# Interface swaps in an antibody Fv against a Crp-like protein

The target is a Crp-like helix-turn-helix protein from Rhizobiaceae.

Target sequence: MTRFAMTETALIERLRSLKSKPEMTINLVDIFGPLAALNFSQDEAGAVLRALEQDGIISFTTGNRIRINKPLPA

Starting Fv, numbered sequentially along each chain: VH: EVQLVQSGAEVKKPGESLKISCKGSGYTSGDPAFGWVRQMPGKGLEWMGMIDFGFDDIRYSPSFQGQVTISADKSITTAYLQWSSLKASDTAMYYCARLSQRITTRALGPWGQGTLVTVSS VL: DIVMTQTPLSSPVTLGQPASISCRSSQSLLSSSGNTYLSWLQQRPGQPPRLLIYKVSNRFSGVPDRFSGSGAGTDFTLKISRVEAEDVGVYYCMQLVQLPFTFGGGTKVEIK

Computed backbone of the complex, before any changes:
Amino acid sequence: MTRFAMTETALIERLRSLKSKPEMTINLVDIFGPLAALNFSQDEAGAVLRALEQDGIISFTTGNRIRINKPLPA
Amino acid sequence: EVQLVQSGAEVKKPGESLKISCKGSGYTSGDPAFGWVRQMPGKGLEWMGMIDFGFDDIRYSPSFQGQVTISADKSITTAYLQWSSLKASDTAMYYCARLSQRITTRALGPWGQGTLVTVSS
Amino acid sequence: DIVMTQTPLSSPVTLGQPASISCRSSQSLLSSSGNTYLSWLQQRPGQPPRLLIYKVSNRFSGVPDRFSGSGAGTDFTLKISRVEAEDVGVYYCMQLVQLPFTFGGGTKVEIK
């Protein structure tokens, strides 16, 4: 499995564990911290977040947060 | 629109070094990943390996591990395939292609135009 | 390594008639995410490969609807409903489930 695919899986699982739904905002600390504990760097997590943003699933908001705009991919 | 442009054809002798390039353009956000594929004359496609610039993730097919070097220059969105000492059996067409790695897709394309490498005495 | 086996090796087809190409993998191509990462590529004479189908049945942008993909697990099919002159070339299946990614041996479609 490529590093991107592993990071994407971990990040999506983290968002699901936070019970993420459309219209919620999530502090990036609650994503980067747990992913770092699993040895995924902030740069790696950031690349996956930018891919989710490109798909319209999230957007970056003020206060070091993201907003969920669409249901998470399966 | 993602486009990949490869360096021009090469005619080399055995034992010479070579570095060929693949430049991507038209990427949006997210780091590019490129695959390298060999096609020997009259033969099928062979996966050589890949590079993901954003993850510093370089993977070789076992058949090519230690035979070539895959590298990149992120500042110009360019991947490289490199031999330290070419053999006649390296004569082939070499393609790069965009590797989409998303959980919802995974695909190899678009493709570069190819770089023909001819190695002969 | 996942071995990809294509049949037939060559498919001569009368213009306007259908063509069907089979691909079999040595292991299931179903990933833990529930996605099946099987692609079809077309290589016209003298040209680079071109992505036709990804994830079994999804046509890539600009691919005509006469191309369709189907299958599951280890058995997959590419169909061309009505072969046109521009469809001459070699078709490859490719798995993207695990590294190293692997291709089928190719199927040559030609007009008879």
């Amino acid at each position: 499995m490529t590093r991107f695919a592993m990071t994407e899986t971990a990040l999506i699982e983290r968002l699901r564990s936070l019970k993420s739904k459309p219209e919620m905002t999530i502090n990036l600390v609650d994503i980067f911290g747990p992913l770092a504990a699993l040895n995924f760097s902030q740069d790696e997590a950031g690349a996956v977040l930018r891919a989710l943003e490109q798909d319209g699933i999230i957007s970056f908001t003020t206060g070091n947060r993201i907003r969920i705009n669409k249901p998470l991919p399966a | 629109e993602v486009q990949l442009v490869q360096s021009g054809a090469e005619v080399k002798k055995p034992g010479e070094s070579l570095k060929i390039s693949c430049k991507g353009s038209g990427y949006t956000s997210g780091d590019p990943a490129f695959g390298w594929v060999r096609q020997m004359p009259g033969k099928g496609l062979e996966w050589m390996g890949m590079i993901d610039f954003g993850f510093d993730d370089i993977r070789y097919s076992p058949s090519f591990q230690g035979q070539v070097t895959i590298s990149a220059d992120k500042s110009i969105t360019t991947a490289y395939l490199q031999w330290s000492s070419l053999k006649a059996s390296d004569t082939a067409m070499y393609y790069c292609a965009r590797l989409s790695q998303r959980i919802t897709t995974r695909a190899l394309g678009p493709w570069g135009q190819g770089t023909l490498v001819t190695v002969s005495s | 390594d996942i071995v990809m086996t294509q049949t037939p090796l060559s498919s001569p087809v009368t213009l306007g008639q259908p063509a069907s190409i089979s691909c079999r993998s040595s292991q299931s191509l179903l990933s833990s995410s529930g996605n099946t990462y099987l692609s079809w590529l077309q290589q016209r004479p003298g040209q680079p490969p071109r992505l036709l189908i990804y994830k079994v049945s999804n046509r890539f942008s600009g691919v005509p609807d006469r191309f369709s993909g189907s299958g599951a697990g280890t058995d997959f099919t590419l169909k061309i409903s009505r072969v046109e002159a521009e469809d001459v070339g070699v078709y490859y299946c490719m798995q993207l489930v695990q590294l190293p990614f692997t291709f089928g041996g190719g199927t040559k479609v030609e007009i008879k």

All structures and effects on binding described here are computed rather than measured.

## 1. Heavy p.Gln101Arg

Heavy Gln101, in CDR-H3, hydrogen-bonds to target Thr2 and rests against Thr2 and Phe4. With arginine, the modelled interaction gets weaker, and the starting design remains the reference. The mutant cannot be placed reliably, but a longer, charged side chain may fit poorly where the neutral amide sits.

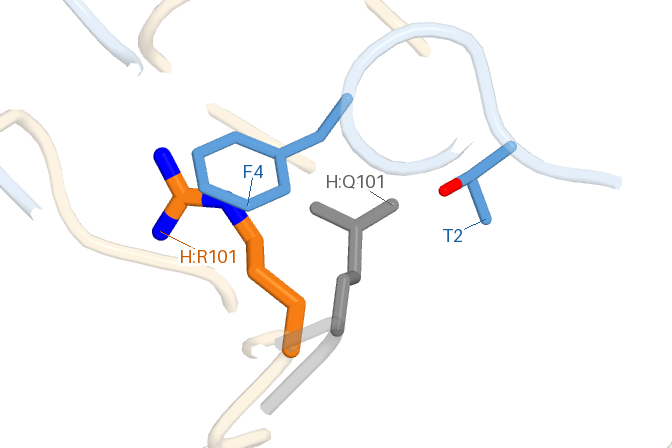
Heavy p.Gln101Arg beside target Thr2 and Phe4, with the old side chain gray, the new one orange and target residues blue. Only one of the repeated predictions is pictured each time, with dashes for its possible hydrogen bonds; only those that persist from model to model count as bonds in the text.

## 2. Heavy p.Gly54Leu

Heavy Gly54, in CDR-H2, has no consistent contact with the target. The calculation favors leucine, and this mutant becomes the reference. Leu54 only grazes target Ala47, so the gain may reflect a little hydrophobic contact or a less flexible loop.

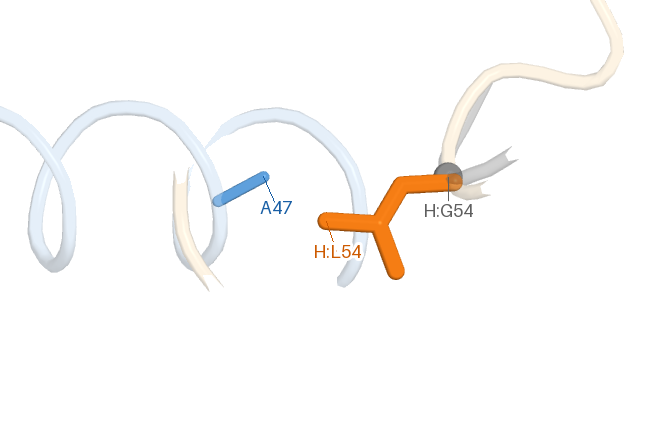
Heavy p.Gly54Leu beside target Ala47.

## 3. Light p.Ser33Asp

Light Ser33, in CDR-L1, just reaches target Ala74. Aspartate strengthens the modelled interaction and is carried forward. Its own contact is equally marginal, although heavy Asp31 now lies against target Phe4. The local contacts do not explain the gain.

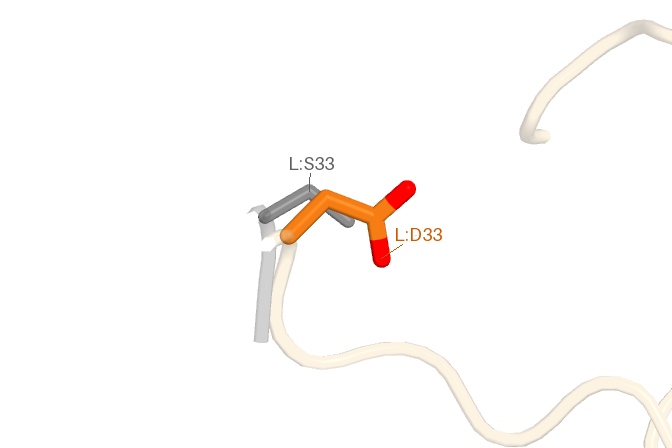
Light p.Ser33Asp, with no target residue near enough to be drawn.

## 4. Heavy p.Gly30Thr

Heavy Gly30, in CDR-H1, skims target Phe4, Ala47, Arg50 and Ala51. Threonine is favored by the calculation and joins the reference. It settles against target Arg50 and Ala51 and hydrogen-bonds to Gln54, suggesting that its methyl and hydroxyl groups suit this partly polar helix face. Elsewhere, heavy Arg102 gains packing and a salt bridge with target Glu8, while heavy Asp31 loosens from target Phe4 and heavy Thr104 loses a hydrogen bond to target Asp55.

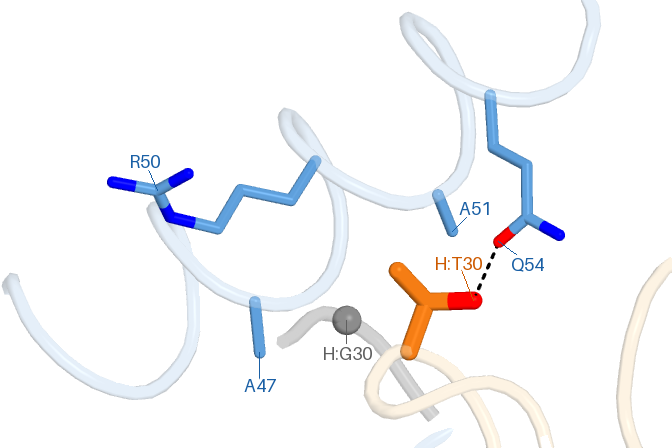
Heavy p.Gly30Thr with target Ala47, Arg50, Ala51 and Gln54.

## 5. Heavy p.Thr28Asn + p.Asp31Tyr

In CDR-H1, heavy Thr28 leans on target Gln54, and heavy Asp31 brushes target Phe4. With both swaps, the modelled interaction gets much weaker, and neither is kept. Tyr31 packs against target Phe4 and Ala51, but Asn28 scarcely reaches Gln54. Heavy Thr30 loses its packing with target Arg50 and Ala51, as does heavy Phe55 with target Thr7. The new ring may displace its neighbors, though the two swaps' effects cannot be separated.

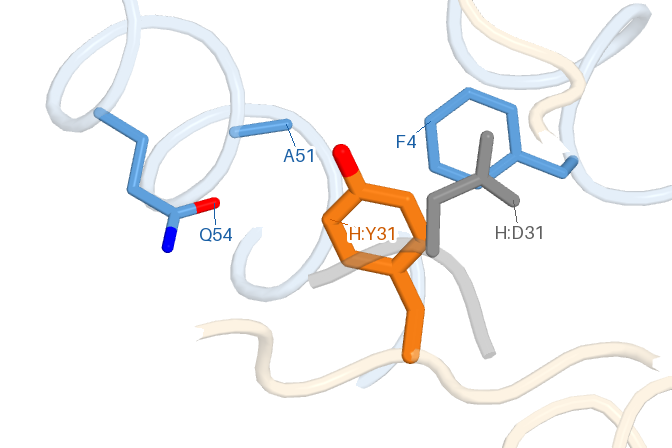
Heavy p.Asp31Tyr with target Phe4, Ala51 and Gln54.

## 6. Heavy p.Thr30Asn + p.Gln101Tyr

Heavy Thr30 engages target Arg50, Ala51 and Gln54, while heavy Gln101 engages target Thr2 and Phe4. The calculation strongly disfavors this mutant, so the reference stands. No dependable binding geometry emerges. Each swap replaces a residue that both packs and hydrogen-bonds, and either or both could be responsible.

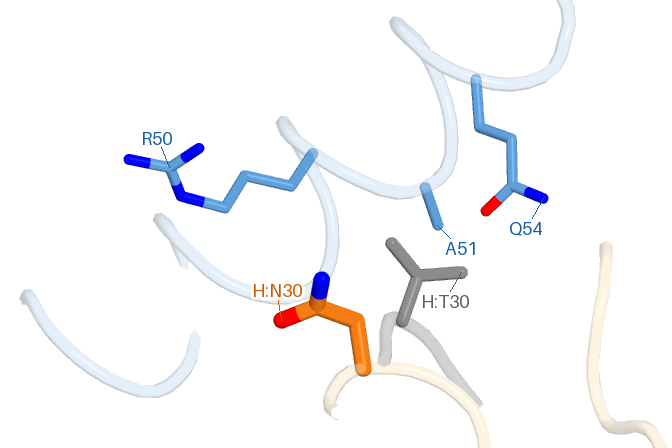
Heavy p.Thr30Asn, superimposed on the reference pose, with target Arg50, Ala51 and Gln54.

## 7. Heavy p.Met50Ser + light p.Leu99Ile

Heavy Met50, in CDR-H2, sits against target Thr2, and light Leu99, in CDR-L3, against target Met1. The pair of swaps weakens the modelled interaction and is dropped. Ser50 makes no lasting contact, and Ile99 only brushes target Met1 and Thr2. Reduced nonpolar packing around the target's N-terminus is the likely cost, with each swap's share unknown.

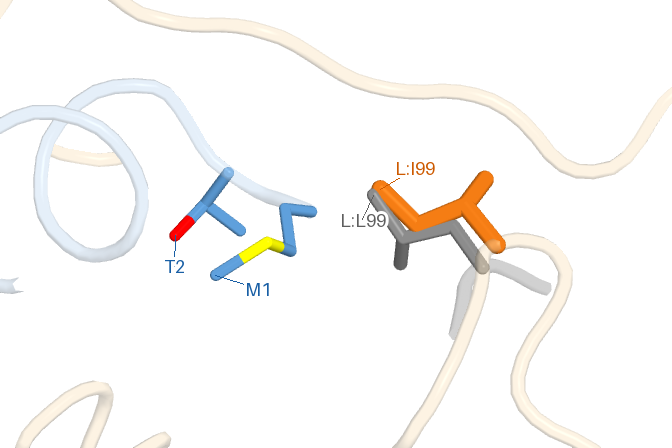
Light p.Leu99Ile beside target Met1 and Thr2.

## 8. Heavy p.Phe55Tyr

Heavy Phe55, in CDR-H2, nestles among target Arg3, Phe4, Thr7, Glu44 and Ala47. Tyrosine is heavily disfavored by the calculation, and phenylalanine stays. Tyr55 hydrogen-bonds to the backbone of target Glu44 but loses Thr7, and heavy Leu54 no longer packs against target Ala47. The site probably has too little room for the hydroxyl, whose new bond may not repay the cost of shedding water.

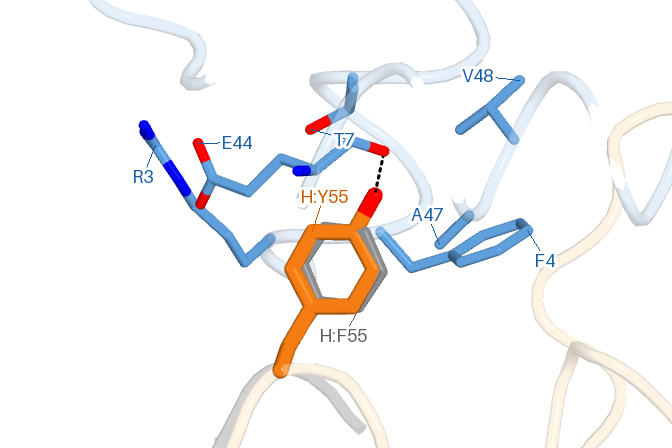
Heavy p.Phe55Tyr among target Arg3, Phe4, Thr7, Glu44, Ala47 and Val48.

## 9. Heavy p.Asp52Tyr

Heavy Asp52, in CDR-H2, makes only glancing contact with target Phe4. The modelled interaction becomes far weaker with tyrosine, leaving the reference unchanged. The mutant's position on the target is uncertain. The ring may crowd the interface, or aspartate may help to shape the loop.

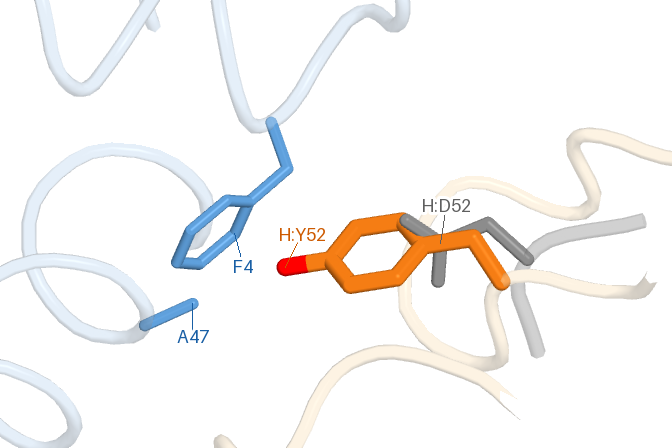
Heavy p.Asp52Tyr with target Phe4 and Ala47.

## 10. Heavy p.Thr30Arg + p.Arg59Pro

Heavy Thr30 contacts target Arg50, Ala51 and Gln54, while heavy Arg59, in CDR-H2, hydrogen-bonds to the backbone of target Met1. This mutant is strongly disfavored by the calculation and set aside. Arg30 reaches the same residues without the hydrogen bond to Gln54, and Pro59 has no stable contact. Light Leu99 gains packing on target Thr2, but heavy Thr28 and Leu54 lose theirs, and heavy Asp57 loses its bond to the target Arg3 backbone. The missing hydrogen bonds plausibly matter, though neither swap is tested alone.

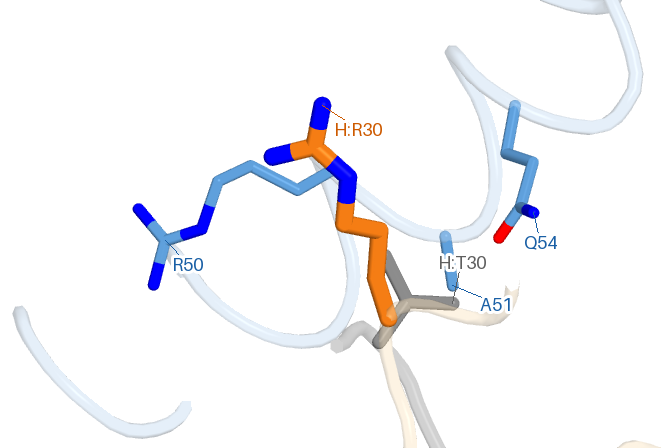
Heavy p.Thr30Arg with target Arg50, Ala51 and Gln54.

## 11. Heavy p.Thr28Glu + p.Asp57Glu

Heavy Thr28 rests on target Gln54, and heavy Asp57, in CDR-H2, packs against target Arg3 and hydrogen-bonds to its backbone. The modelled interaction gets stronger, and both swaps enter the reference. Glu57 preserves the contacts with Arg3, whereas Glu28 only grazes Gln54. These contacts offer no clear reason for the gain, which cannot be assigned to either swap.

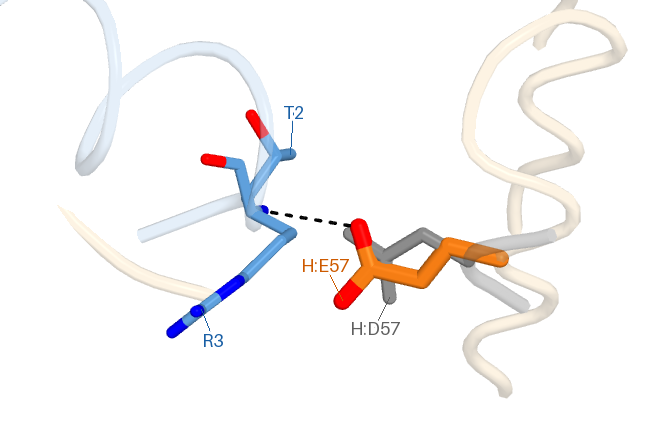
Heavy p.Asp57Glu beside target Thr2 and Arg3.

## 12. Heavy p.Thr104Leu

Heavy Thr104, in CDR-H3, lies against target Pro73. The calculation disfavors leucine, so threonine is retained. Leu104 covers more of the target, touching Asp55, Ile57 and Pro73. However, heavy Arg102 gains packing on target Asp55 while losing its packing and salt bridge with Glu8. The added surface seems to be worth less than that ion pair.

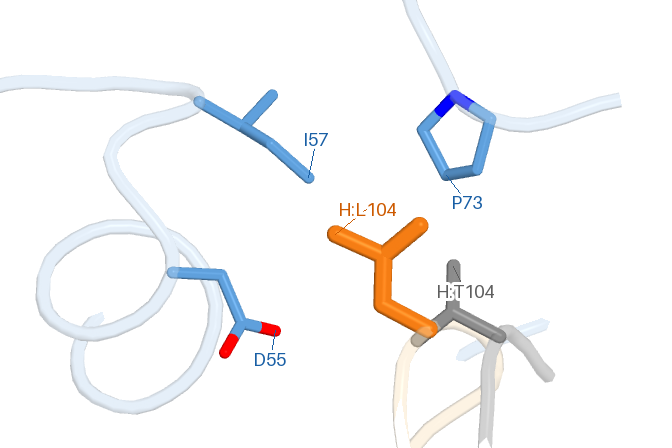
Heavy p.Thr104Leu with target Asp55, Ile57 and Pro73.

## 13. Heavy p.Arg106Tyr

Heavy Arg106, in CDR-H3, lightly touches target Met1 and Ala5. Tyrosine makes the modelled interaction much weaker and is not adopted. Yet it packs against target Met1, Thr2 and Ala5 and hydrogen-bonds to the Thr2 backbone. Heavy Ile103 and light Asp33 also gain contacts, with target Ala5 and Thr9 respectively, while heavy Leu54 loses its packing on target Ala47. The contacts leave so large a decline unexplained, though removing the positive charge may contribute.

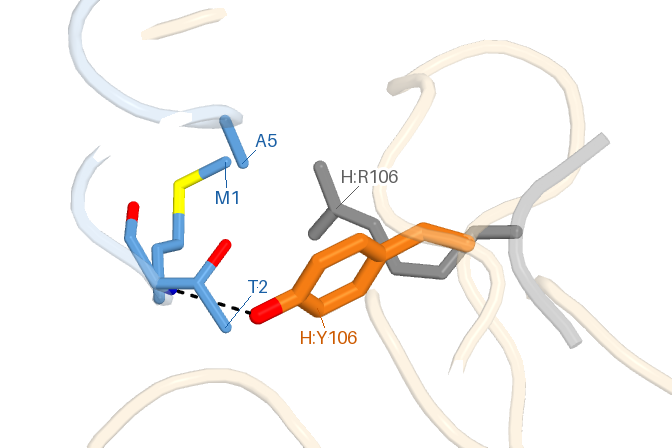
Heavy p.Arg106Tyr with target Met1, Thr2 and Ala5.

## 14. Heavy p.Asp52Leu + light p.Asp33Ser

Heavy Asp52 skims target Phe4, and light Asp33 skims target Thr9 and Ala74. Replacing both is strongly disfavored by the calculation, and the aspartates remain. No trustworthy pose results. The light swap undoes an earlier gain, and the heavy swap, like tyrosine before it, puts a more hydrophobic residue at position 52, so both may contribute.

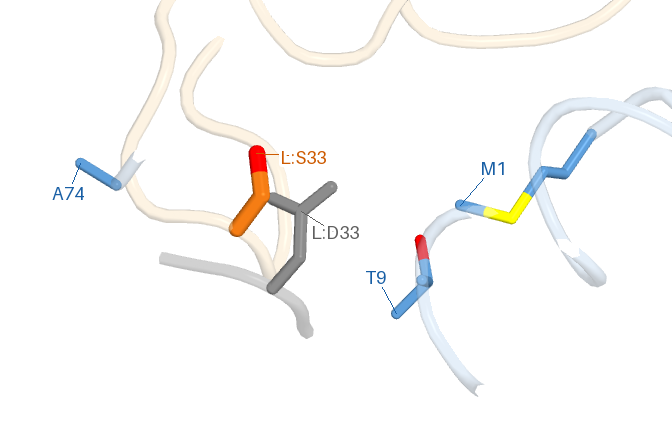
Light p.Asp33Ser with target Met1, Thr9 and Ala74.

## 15. Heavy p.Arg102Gly

Heavy Arg102, in CDR-H3, forms salt bridges with target Glu8 and Asp55 and packs against Phe4, Glu8 and Ala51. With glycine, the modelled interaction is far weaker, and the reference holds. The complex cannot be modelled with confidence, presumably because glycine supplies neither the charge nor the reach to link these helical segments.

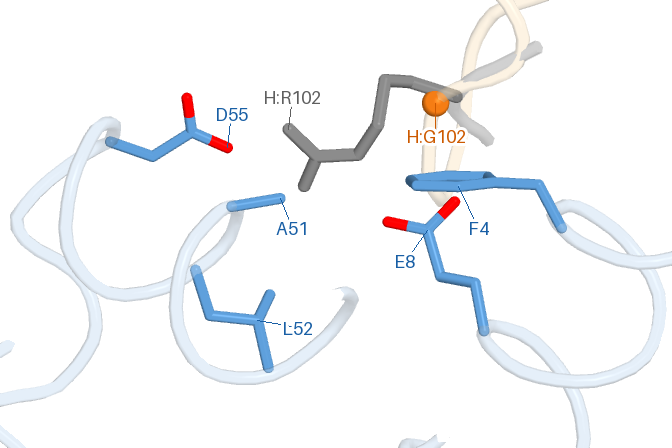
Heavy p.Arg102Gly, superimposed on the reference pose, with target Phe4, Glu8, Ala51, Leu52 and Asp55.

## The final design and the target's preferences

The best design overall is mutant 11, which carries heavy p.Thr28Glu + p.Gly30Thr + p.Gly54Leu + p.Asp57Glu and light p.Ser33Asp. Its predicted interaction is far stronger than that of the starting design, and its interface is modelled with confidence.

Final Fv: VH: EVQLVQSGAEVKKPGESLKISCKGSGYESTDPAFGWVRQMPGKGLEWMGMIDFLFDEIRYSPSFQGQVTISADKSITTAYLQWSSLKASDTAMYYCARLSQRITTRALGPWGQGTLVTVSS VL: DIVMTQTPLSSPVTLGQPASISCRSSQSLLSSDGNTYLSWLQQRPGQPPRLLIYKVSNRFSGVPDRFSGSGAGTDFTLKISRVEAEDVGVYYCMQLVQLPFTFGGGTKVEIK

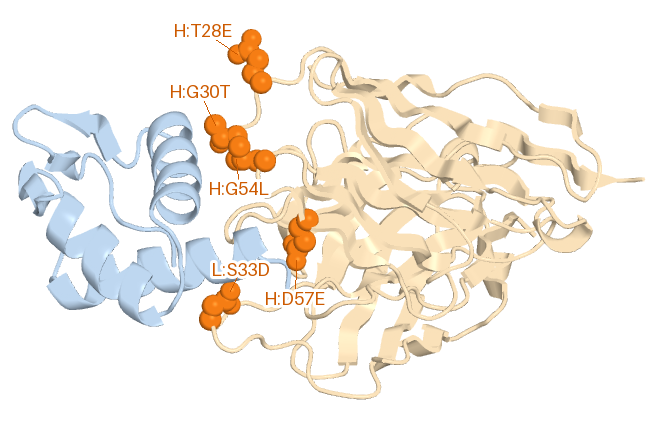
The final complex, with the target pale blue, the binder pale orange and side chains that differ from the start as orange spheres.

The predictions favor an interface carried mainly by the heavy chain. Single swaps support phenylalanine at heavy 55 among the target's helical residues, a neutral amide at heavy 101 beside target Thr2, and arginine at heavy 102 bridging target Glu8 and Asp55. Small, polar threonine at heavy 30 and hydrophobic leucine at heavy 54 are each preferred to glycine. The target's N-terminus is held by nonpolar heavy Met50 and light Leu99, with heavy Glu57 and Arg59 bonding to its backbone, although these positions are varied only in pairs.

The predictions also favor keeping heavy Asp52, heavy Arg106 and light Asp33, charged residues that make little direct contact. They disfavor tyrosine at heavy 52, 55 or 106 and leucine at heavy 104, and they suggest avoiding extra bulk that buys new contacts at the expense of a neighbor's packing or salt bridge.